Student: The target is a bacterial desulfoferrodoxin ferrous iron-binding domain-containing protein.

Target sequence: MVEVIASCDTCEDTDLICCGEPMVLLEAKTADQGKEKHVPVVEKQDGGYLVKVGDVPHPMIEKHWITFIELRTKDAVYRKYLHPDQEPQAFFATEEEIVEVVSYCNIHGLWVA

Starting minibinder: PYAHIFPNNPSDSVEPTRYPSSDGPVRRYLYSADLSDAERDAAAEELRAQLEARGFRVTIPPR

Predicted structure:
């Protein structure tokens, strides 16, 4: 797959074309209490943050897994790609204040907290 | 404005990539299909051209 993140305070709806086809603009799903295996959860640790997906570990199998976890601060974006044989978590070595955290499930899409 | 193009489904253990951000909202776009490494690299350059024409500073993190 190919993915684009574009920062823009005044962005208008703009089609991006990949491989002769319009790219899909992802709509992020926000945190809901109590039922989410997809909504990322942050644990503050020494020297950074452990981001886990989610309150209950998401499956990490060949056809259904969390493909990446992302942490965004005001100055930076950090991204960790994951494989089916890994735990659904990532540690980000930063002391910066978090703006958002993101997980992407290859079946269930984009989730933001 | 910044844009990042990720041409990879990383089968690799890629260390967290740090790149410039903004405080404002972001848009996330996806093209989901089975593509070769060469096709993903070509797609990334095509997307770079589109985004640069709109005034974005574009980063393509390594695979």
């Amino acid at each position: 797959m190919v993915e684009v993140i574009a920062s823009c305070d005044t962005c208008e709806d703009t089609d991006l074309i990949c491989c002769g086809e319009p790219m899909v603009l992802l709509e992020a799903k926000t945190a809901d209490q109590g039922k989410e295996k997809h909504v990322p959860v942050v644990e503050k640790q020494d020297g950074g943050y452990l981001v886990k997906v989610g309150d209950v570990p998401h499956p990490m199998i060949e056809k259904h897994w969390i493909t990446f976890i992302e942490l965004r601060t005001k100055d930076a974006v950090y991204r960790k790609y994951l494989h089916p044989d890994q735990e659904p978590q990532a540690f980000f070595a930063t002391e910066e204040e978090i703006v958002e955290v993101v997980s992407y499930c290859n079946i269930h899409g984009l989730w933001v907290a | 404005p910044y844009a990042h193009i990720f041409p990879n489904n990383p089968s690799d253990s890629v260390e967290p990539t740090r790149y410039p951000s903004s405080d404002g909202p972001v848009r996330r776009y996806l093209y989901s299909a089975d593509l070769s490494d060469a096709e993903r690299d070509a797609a990334a350059e095509e997307l770079r051209a589109q985004l640069e024409a709109r005034g974005f500073r574009v980063t393509i993190p390594p695979r």

All structures and outcomes here come from computation, not from experiment.

The first round is Pro16→Leu + Arg27→Leu in the binder. Pro16 rests on the target's Lys80 and Phe92, and Arg27 forms a salt bridge with its Asp13. Which way does affinity move?

Tutor: Downward, in the prediction, so the starting design remains the template. Leu16 shifts to target Tyr78, while Leu27 keeps its backbone pairing but has no charge to offer Asp13. Either change could be responsible.

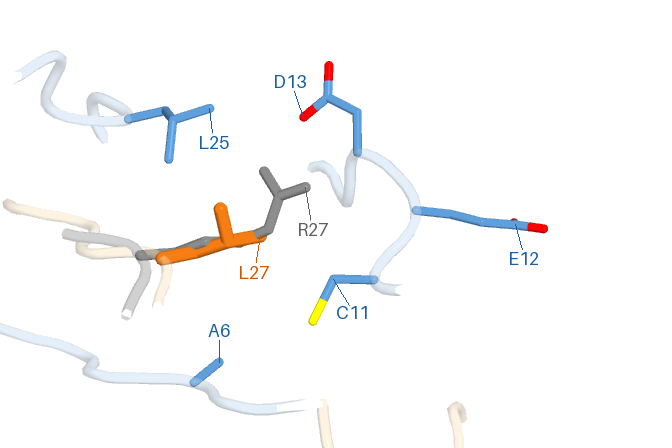
Arg27→Leu near target Cys11, Asp13 and Leu25, with the old side chain gray, the new one orange and target residues blue. Only one of the repeated predictions is pictured each time, with dashes for its possible hydrogen bonds; the description keeps to bonds found in a majority of the models.

Student: Binder Ala3, in the first strand, sits against target Ala6. Does binding survive Ala3→Arg intact?

Tutor: No, predicted binding weakens sharply, and the complex cannot be placed reliably. A long, charged side chain probably does not fit where a methyl group did.

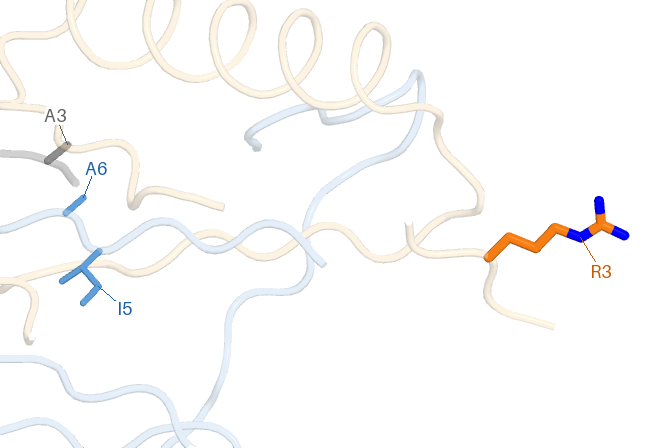
Ala3→Arg laid onto the earlier pose, beside target Ile5 and Ala6.

Student: Binder Asn9 has no consistent contact, and Ala43 in the helix grazes target Val2, Cys18 and Cys19. Does Asn9→His + Ala43→Ile give better affinity than the template has?

Tutor: No, predicted affinity is about equal, and the template stays. His9 finds no partner. Ile43 settles against all three residues, but the added hydrophobic contact brings no evident gain.

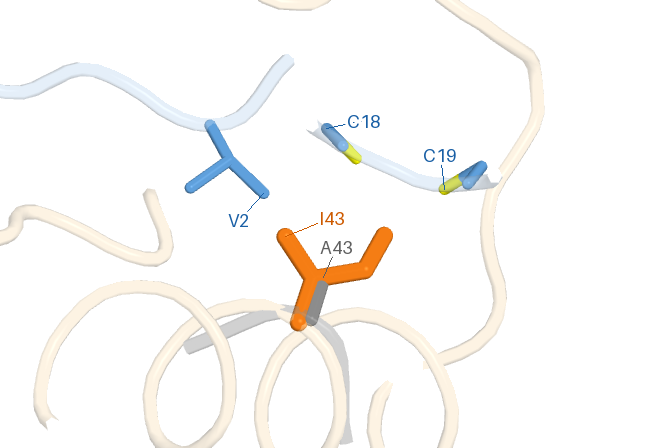
Ala43→Ile beside target Val2, Cys18 and Cys19.

Student: Next is Ser21→Arg + Asp23→Glu + Tyr31→Val. Ser21 touches target Ala76, Asp23 skims Arg72 and Lys74, and Tyr31 covers Cys18, Cys19, Glu21 and Met23. Does this variant lose affinity?

Tutor: Yes, it is predicted to. Val31 no longer reaches target Cys19 or Glu21, and Arg21 gains contacts but brings positive charge close to Arg72. Both are plausible costs, and Glu23's share is unknown.

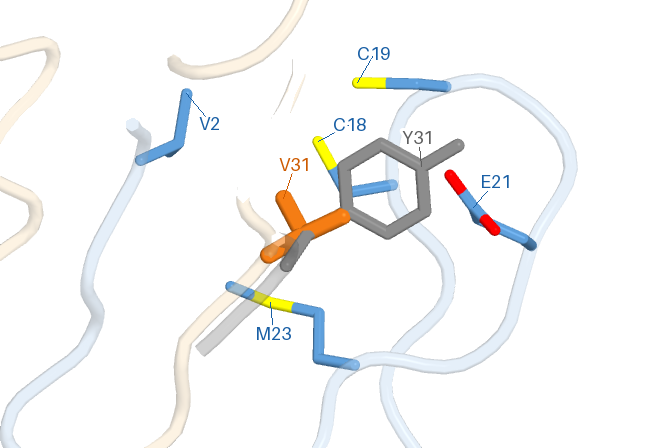
Tyr31→Val among target Cys18, Cys19, Glu21 and Met23.

Student: Binder Pro7 brushes target Met1, Arg27 pairs with Asp13, and Leu51 touches Leu16. How does Pro7→Met + Arg27→Trp + Leu51→Ile bind compared with the template?

Tutor: More weakly, as modelled. Met7 contributes little contact, and Ile51 adds target Val4. Trp27 spreads across the target's loop but loses the salt bridge. Both replacements of Arg27 hint that this acidic loop prefers arginine, though neither is tested alone.

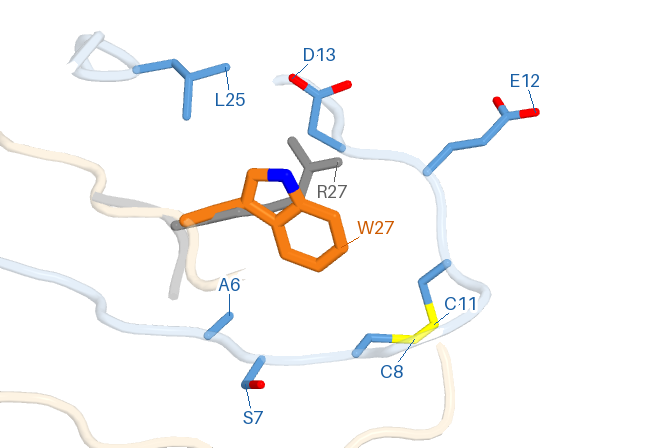
Arg27→Trp beside target Cys8, Cys11, Glu12, Asp13 and Leu25.

Student: Binder Asp12 hardly reaches target His83. Arg28 lies against the target's Ile5, Leu26 and Leu110 and forms salt bridges with Glu70 and Glu100. Does Asp12→Ser + Arg28→Ile leave binding intact?

Tutor: No, predicted binding is badly impaired, with no dependable placement on the target. Arg28 is the likelier cause, since isoleucine cannot combine hydrophobic contact with a charged tip, but the edits are not separated.

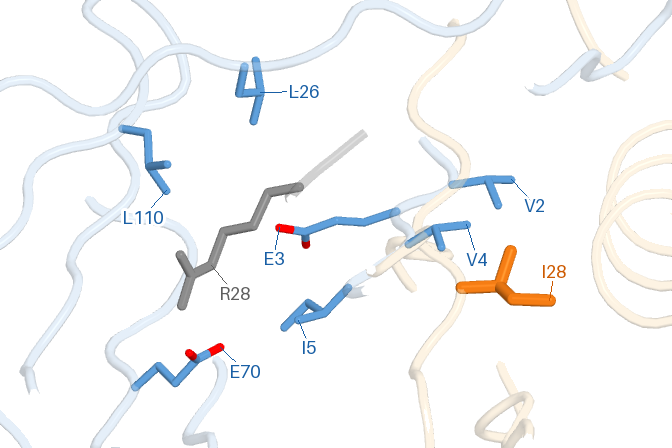
Arg28→Ile laid onto the earlier pose, near target Ile5, Leu26, Glu70 and Leu110.

Student: Binder Tyr29 nestles among target Val4, Leu16, Met23 and Leu25 and hydrogen-bonds to the backbone of Thr14. Where does Tyr29→Phe take affinity?

Tutor: Down, by prediction. The ring keeps those hydrophobic neighbours, but the bond to Thr14 disappears. Only a hydroxyl is removed, so that bond probably matters.

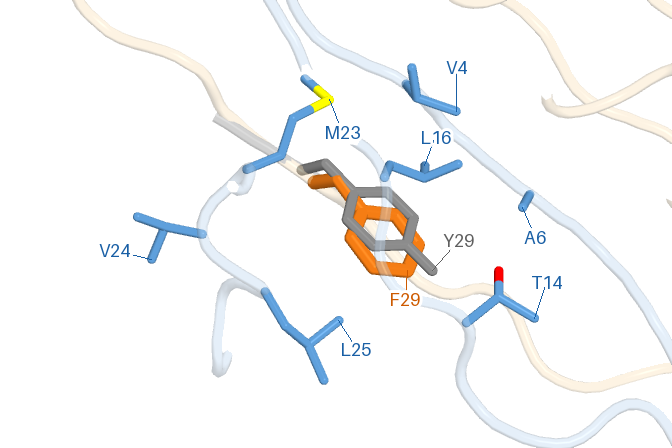
Tyr29→Phe among target Val4, Thr14, Leu16, Met23 and Leu25.

Student: Binder Tyr2 and Ser22 use their backbones to bond with target Ser7 and Arg72, respectively. Does binding survive Tyr2→Glu + Ser22→Arg?

Tutor: Yes, it is predicted to stay about the same, and the template is unchanged. Glu2 still pairs with Ser7, though one bond goes, and Arg22 still holds Arg72. Backbone contacts can often tolerate very different side chains.

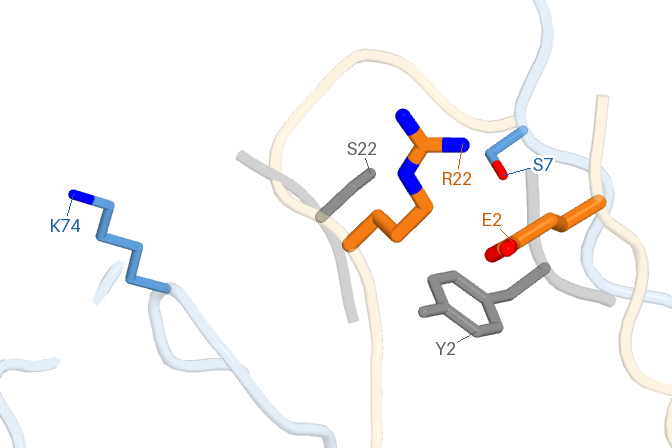
Ser22→Arg and Tyr2→Glu, with target Ser7 and Lys74.

Student: Binder His4 pairs backbone to backbone with target Ile5. Does His4→Tyr give better affinity than the template has?

Tutor: Yes, better predicted affinity, and this becomes the template. Tyr4 makes the same pairing, so its contacts do not explain the gain. Tyrosine favors strands and may steady this one.

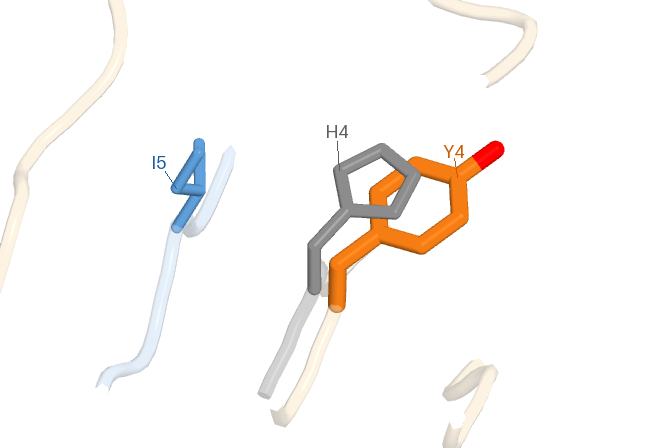
His4→Tyr beside target Ile5.

Student: Binder Phe6 lies against target Glu3, Ile5 and Arg79, and Arg40 against Val2. Does the Phe6→Val + Arg40→Ala variant lose affinity?

Tutor: No, it gains predicted affinity, and both edits enter the template. Val6 keeps only its backbone pairing, and Ala40 scarcely reaches Val2. Meanwhile binder Asn8 gains hydrogen bonds to target Met1. Smaller side chains may let the target's N-terminus settle, but neither edit can be credited individually.

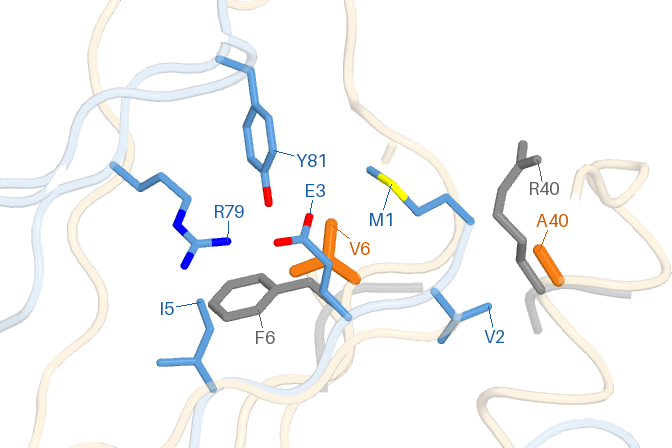
Phe6→Val and Arg40→Ala near target Met1, Val2, Glu3, Ile5 and Arg79.

Student: Binder Asp23 now touches target Lys74, Gly24 bonds to Arg72, and Val26 contacts Arg72 and Val77. How does Asp23→Pro + Gly24→Ala + Val26→Ile compare with the template?

Tutor: It is predicted to bind more weakly. Pro23 and Ala24 both bond to target Arg72, and Ala24 adds contact with Ser7, Cys8 and Asp9, while Ile26 loses Val77. Proline and alanine restrict the backbone and may strain this loop despite the added contacts.

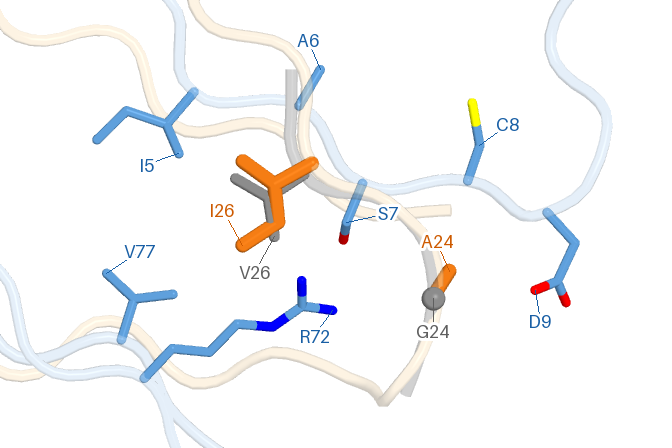
Val26→Ile and Gly24→Ala near target Ser7, Cys8, Asp9, Arg72 and Val77.

Student: Binder Glu15 grazes target Lys80. Tyr19 pairs with target Val77 and rests against Ile5 and Arg79. Does Glu15→Lys + Tyr19→His leave binding intact?

Tutor: No, it impairs modelled binding. Lys15 makes only faint contact, His19 pairs with target Asp75 instead, and binder Pro16 leaves Lys80 and Phe92. The binder's second strand seems to slip out of register.

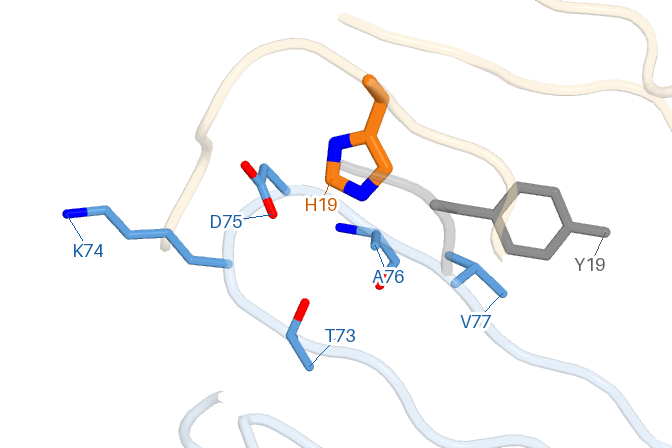
Tyr19→His near target Asp75, Ala76 and Val77, with the old binder laid onto the new pose.

Student: Binder Ser22 currently hydrogen-bonds to target Ser7, Asp23 touches Lys74, and Val26 meets Arg72 and Val77. Which way does affinity move with Ser22→Asp + Asp23→Pro + Val26→Ile?

Tutor: Steeply downward, in the prediction. Ile26 contacts target Ile5 and Arg72, but Asp22 and Pro23 are left with only glancing contacts, and the second strand shifts again. A distorted loop may be dragging that strand along.

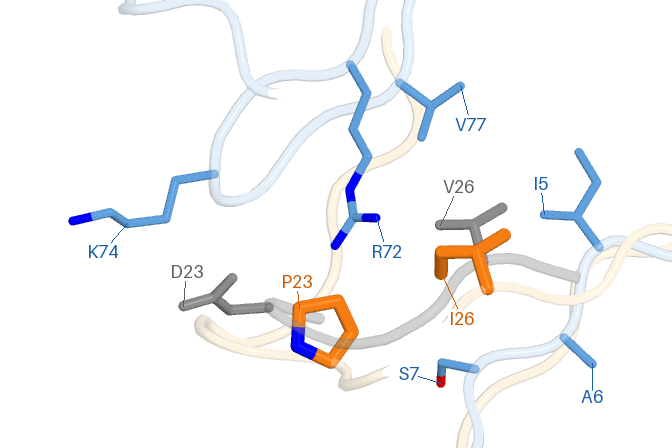
Val26→Ile and Asp23→Pro near target Ile5, Ser7, Arg72 and Lys74.

Student: Binder Phe56 sits against target Ala6, Cys8 and Cys11. Does binding survive Phe56→Leu?

Tutor: Yes, it is predicted to hold about level, and the template keeps Phe56. Leucine loses Ala6 but retains both cysteines, so a smaller hydrophobic group seems sufficient.

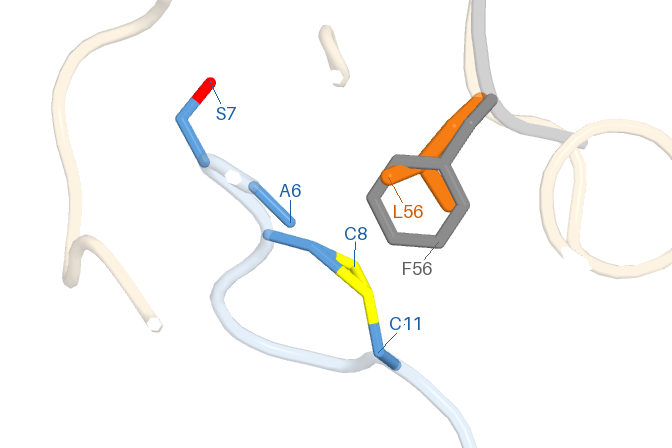
Phe56→Leu beside target Ala6, Cys8 and Cys11.

Student: Binder Val6 and Ser13 make backbone bonds to target Glu3 and Lys80, respectively, and Val26 contacts Arg72 and Val77. Does Val6→Phe + Ser13→Asp + Val26→Ile give better affinity than the template has?

Tutor: Yes, predicted affinity improves, and all three edits are carried forward. Phe6 regains target Glu3, Ile5 and Arg79. Asp13 forms a salt bridge with Lys80 and a hydrogen bond to Gln86, and Ile26 contacts Ile5, Ala6 and Arg72. Any could contribute. The result also suggests that Val6 is dispensable, and that Ile26's earlier setbacks owe more to the accompanying loop edits.

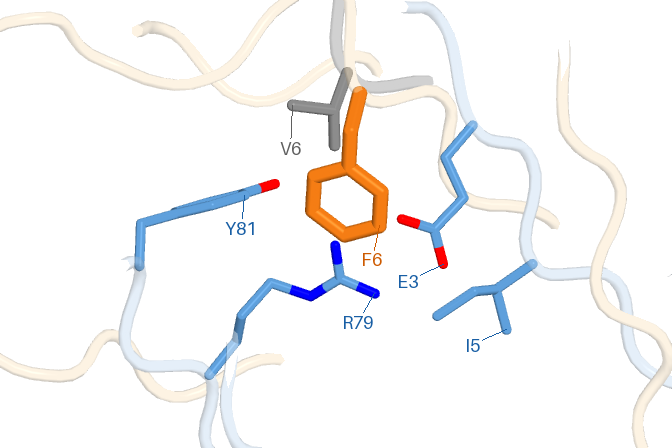
Val6→Phe near target Glu3, Ile5 and Arg79.

Student: Binder Asp12 skims target His83, and the Gly24 backbone bonds to Arg72. Does the Asp12→Leu + Gly24→Ala variant lose affinity?

Tutor: Yes, predicted affinity falls. Leu12 gains contact with target Lys80, His83 and Gln86, while Ala24 meets Cys8 and Asp9 but lets go of Arg72. Both variants with Ala24 fare worse, which suggests that this loop needs glycine's flexibility.

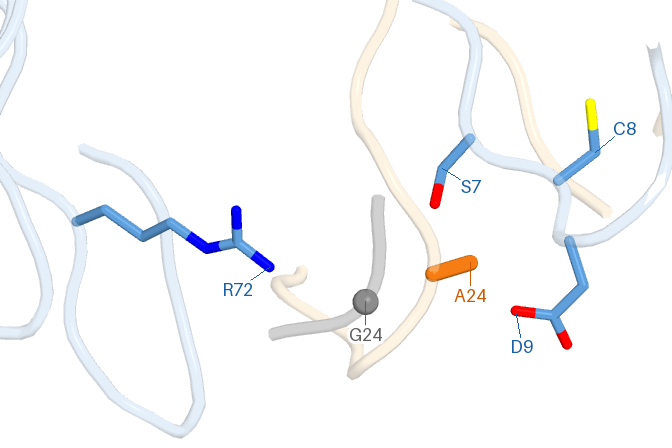
Gly24→Ala near target Cys8, Asp9 and Arg72.

Student: Binder Asp23 now makes backbone bonds to target Arg72 and Lys74, and Ala33 pairs with Met1. How does Asp23→Pro + Ala33→Gly bind compared with the template?

Tutor: Far more weakly, as computed. Gly33 keeps its pairing, whereas Pro23 loses both bonds. Proline's rigid ring and missing amide hydrogen probably suit this loop poorly, although Gly33 could add a cost.

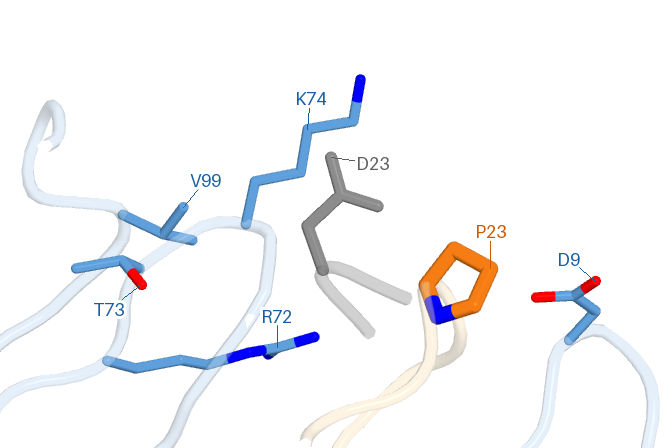
Asp23→Pro near target Asp9, Arg72 and Lys74.

Student: Binder Asp12 lies just within reach of target His83, Ser22 bonds to Arg72, and Asp23 to Arg72 and Lys74. Does Asp12→Leu + Ser22→Asp + Asp23→Pro leave binding intact?

Tutor: No, predicted binding suffers greatly. Leu12 moves to target Tyr78 and Arg79, and Asp22 and Pro23 lose the loop's bonds. Every variant containing Pro23 falls behind, which points to the proline, though it never appears alone.

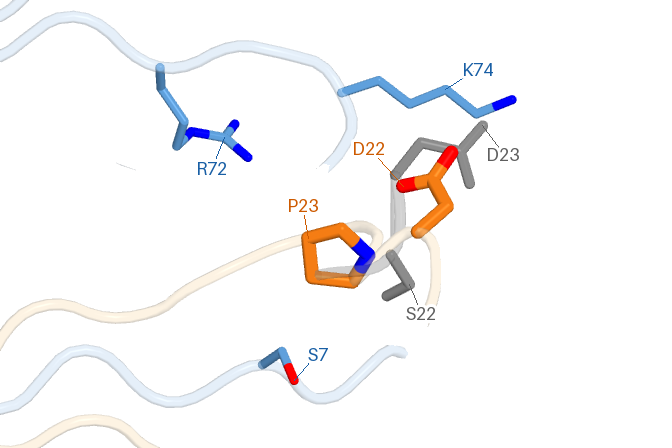
Asp23→Pro and Ser22→Asp near target Ser7, Arg72 and Lys74, with the old binder laid onto the new pose.

Student: Which design is best overall?

Tutor: The current template, carrying His4→Tyr + Ser13→Asp + Val26→Ile + Arg40→Ala. It is predicted to bind far better than the start, with a confidently modelled interface.

Its sequence: PYAYIFPNNPSDDVEPTRYPSSDGPIRRYLYSADLSDAEADAAAEELRAQLEARGFRVTIPPR

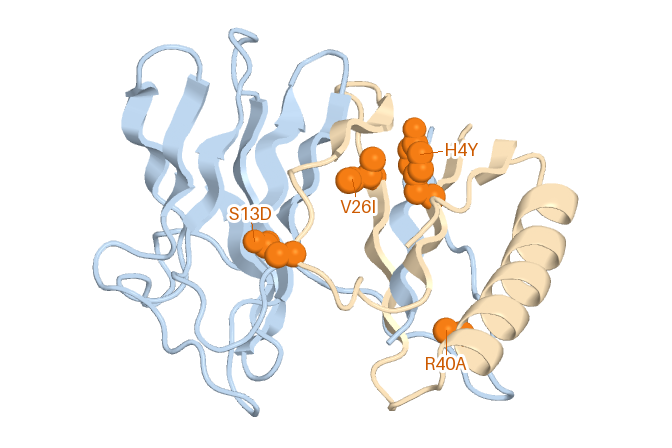
The whole final complex, with the target pale blue, the binder pale orange and side chains that differ from the start as orange spheres.

Student: What does this target want from a binder?

Tutor: The predictions favor backbone pairing along both sides of the target's N-terminal strand, through binder positions 2, 4 and 6 and positions 27, 29 and 31. Binder positions 17 and 19 add pairing with target Arg79 and Val77.

Among binder side chains, they favor a small Ala3, tyrosine at 4, and Tyr29 with both its ring and its hydroxyl. Evidence from combined edits also supports large aromatics at 19 and 31, Arg27 facing the target's acidic loop, Arg28 reaching Glu70, and an aspartate at 13 facing Lys80. Positions 2, 43 and 56 appear more forgiving.

They disfavor a long, charged residue at 3, hydrophobic replacements for those arginines, and stiffening the loop beside target Arg72 with Pro23 or Ala24. Extra contact alone is no assurance of better predicted binding.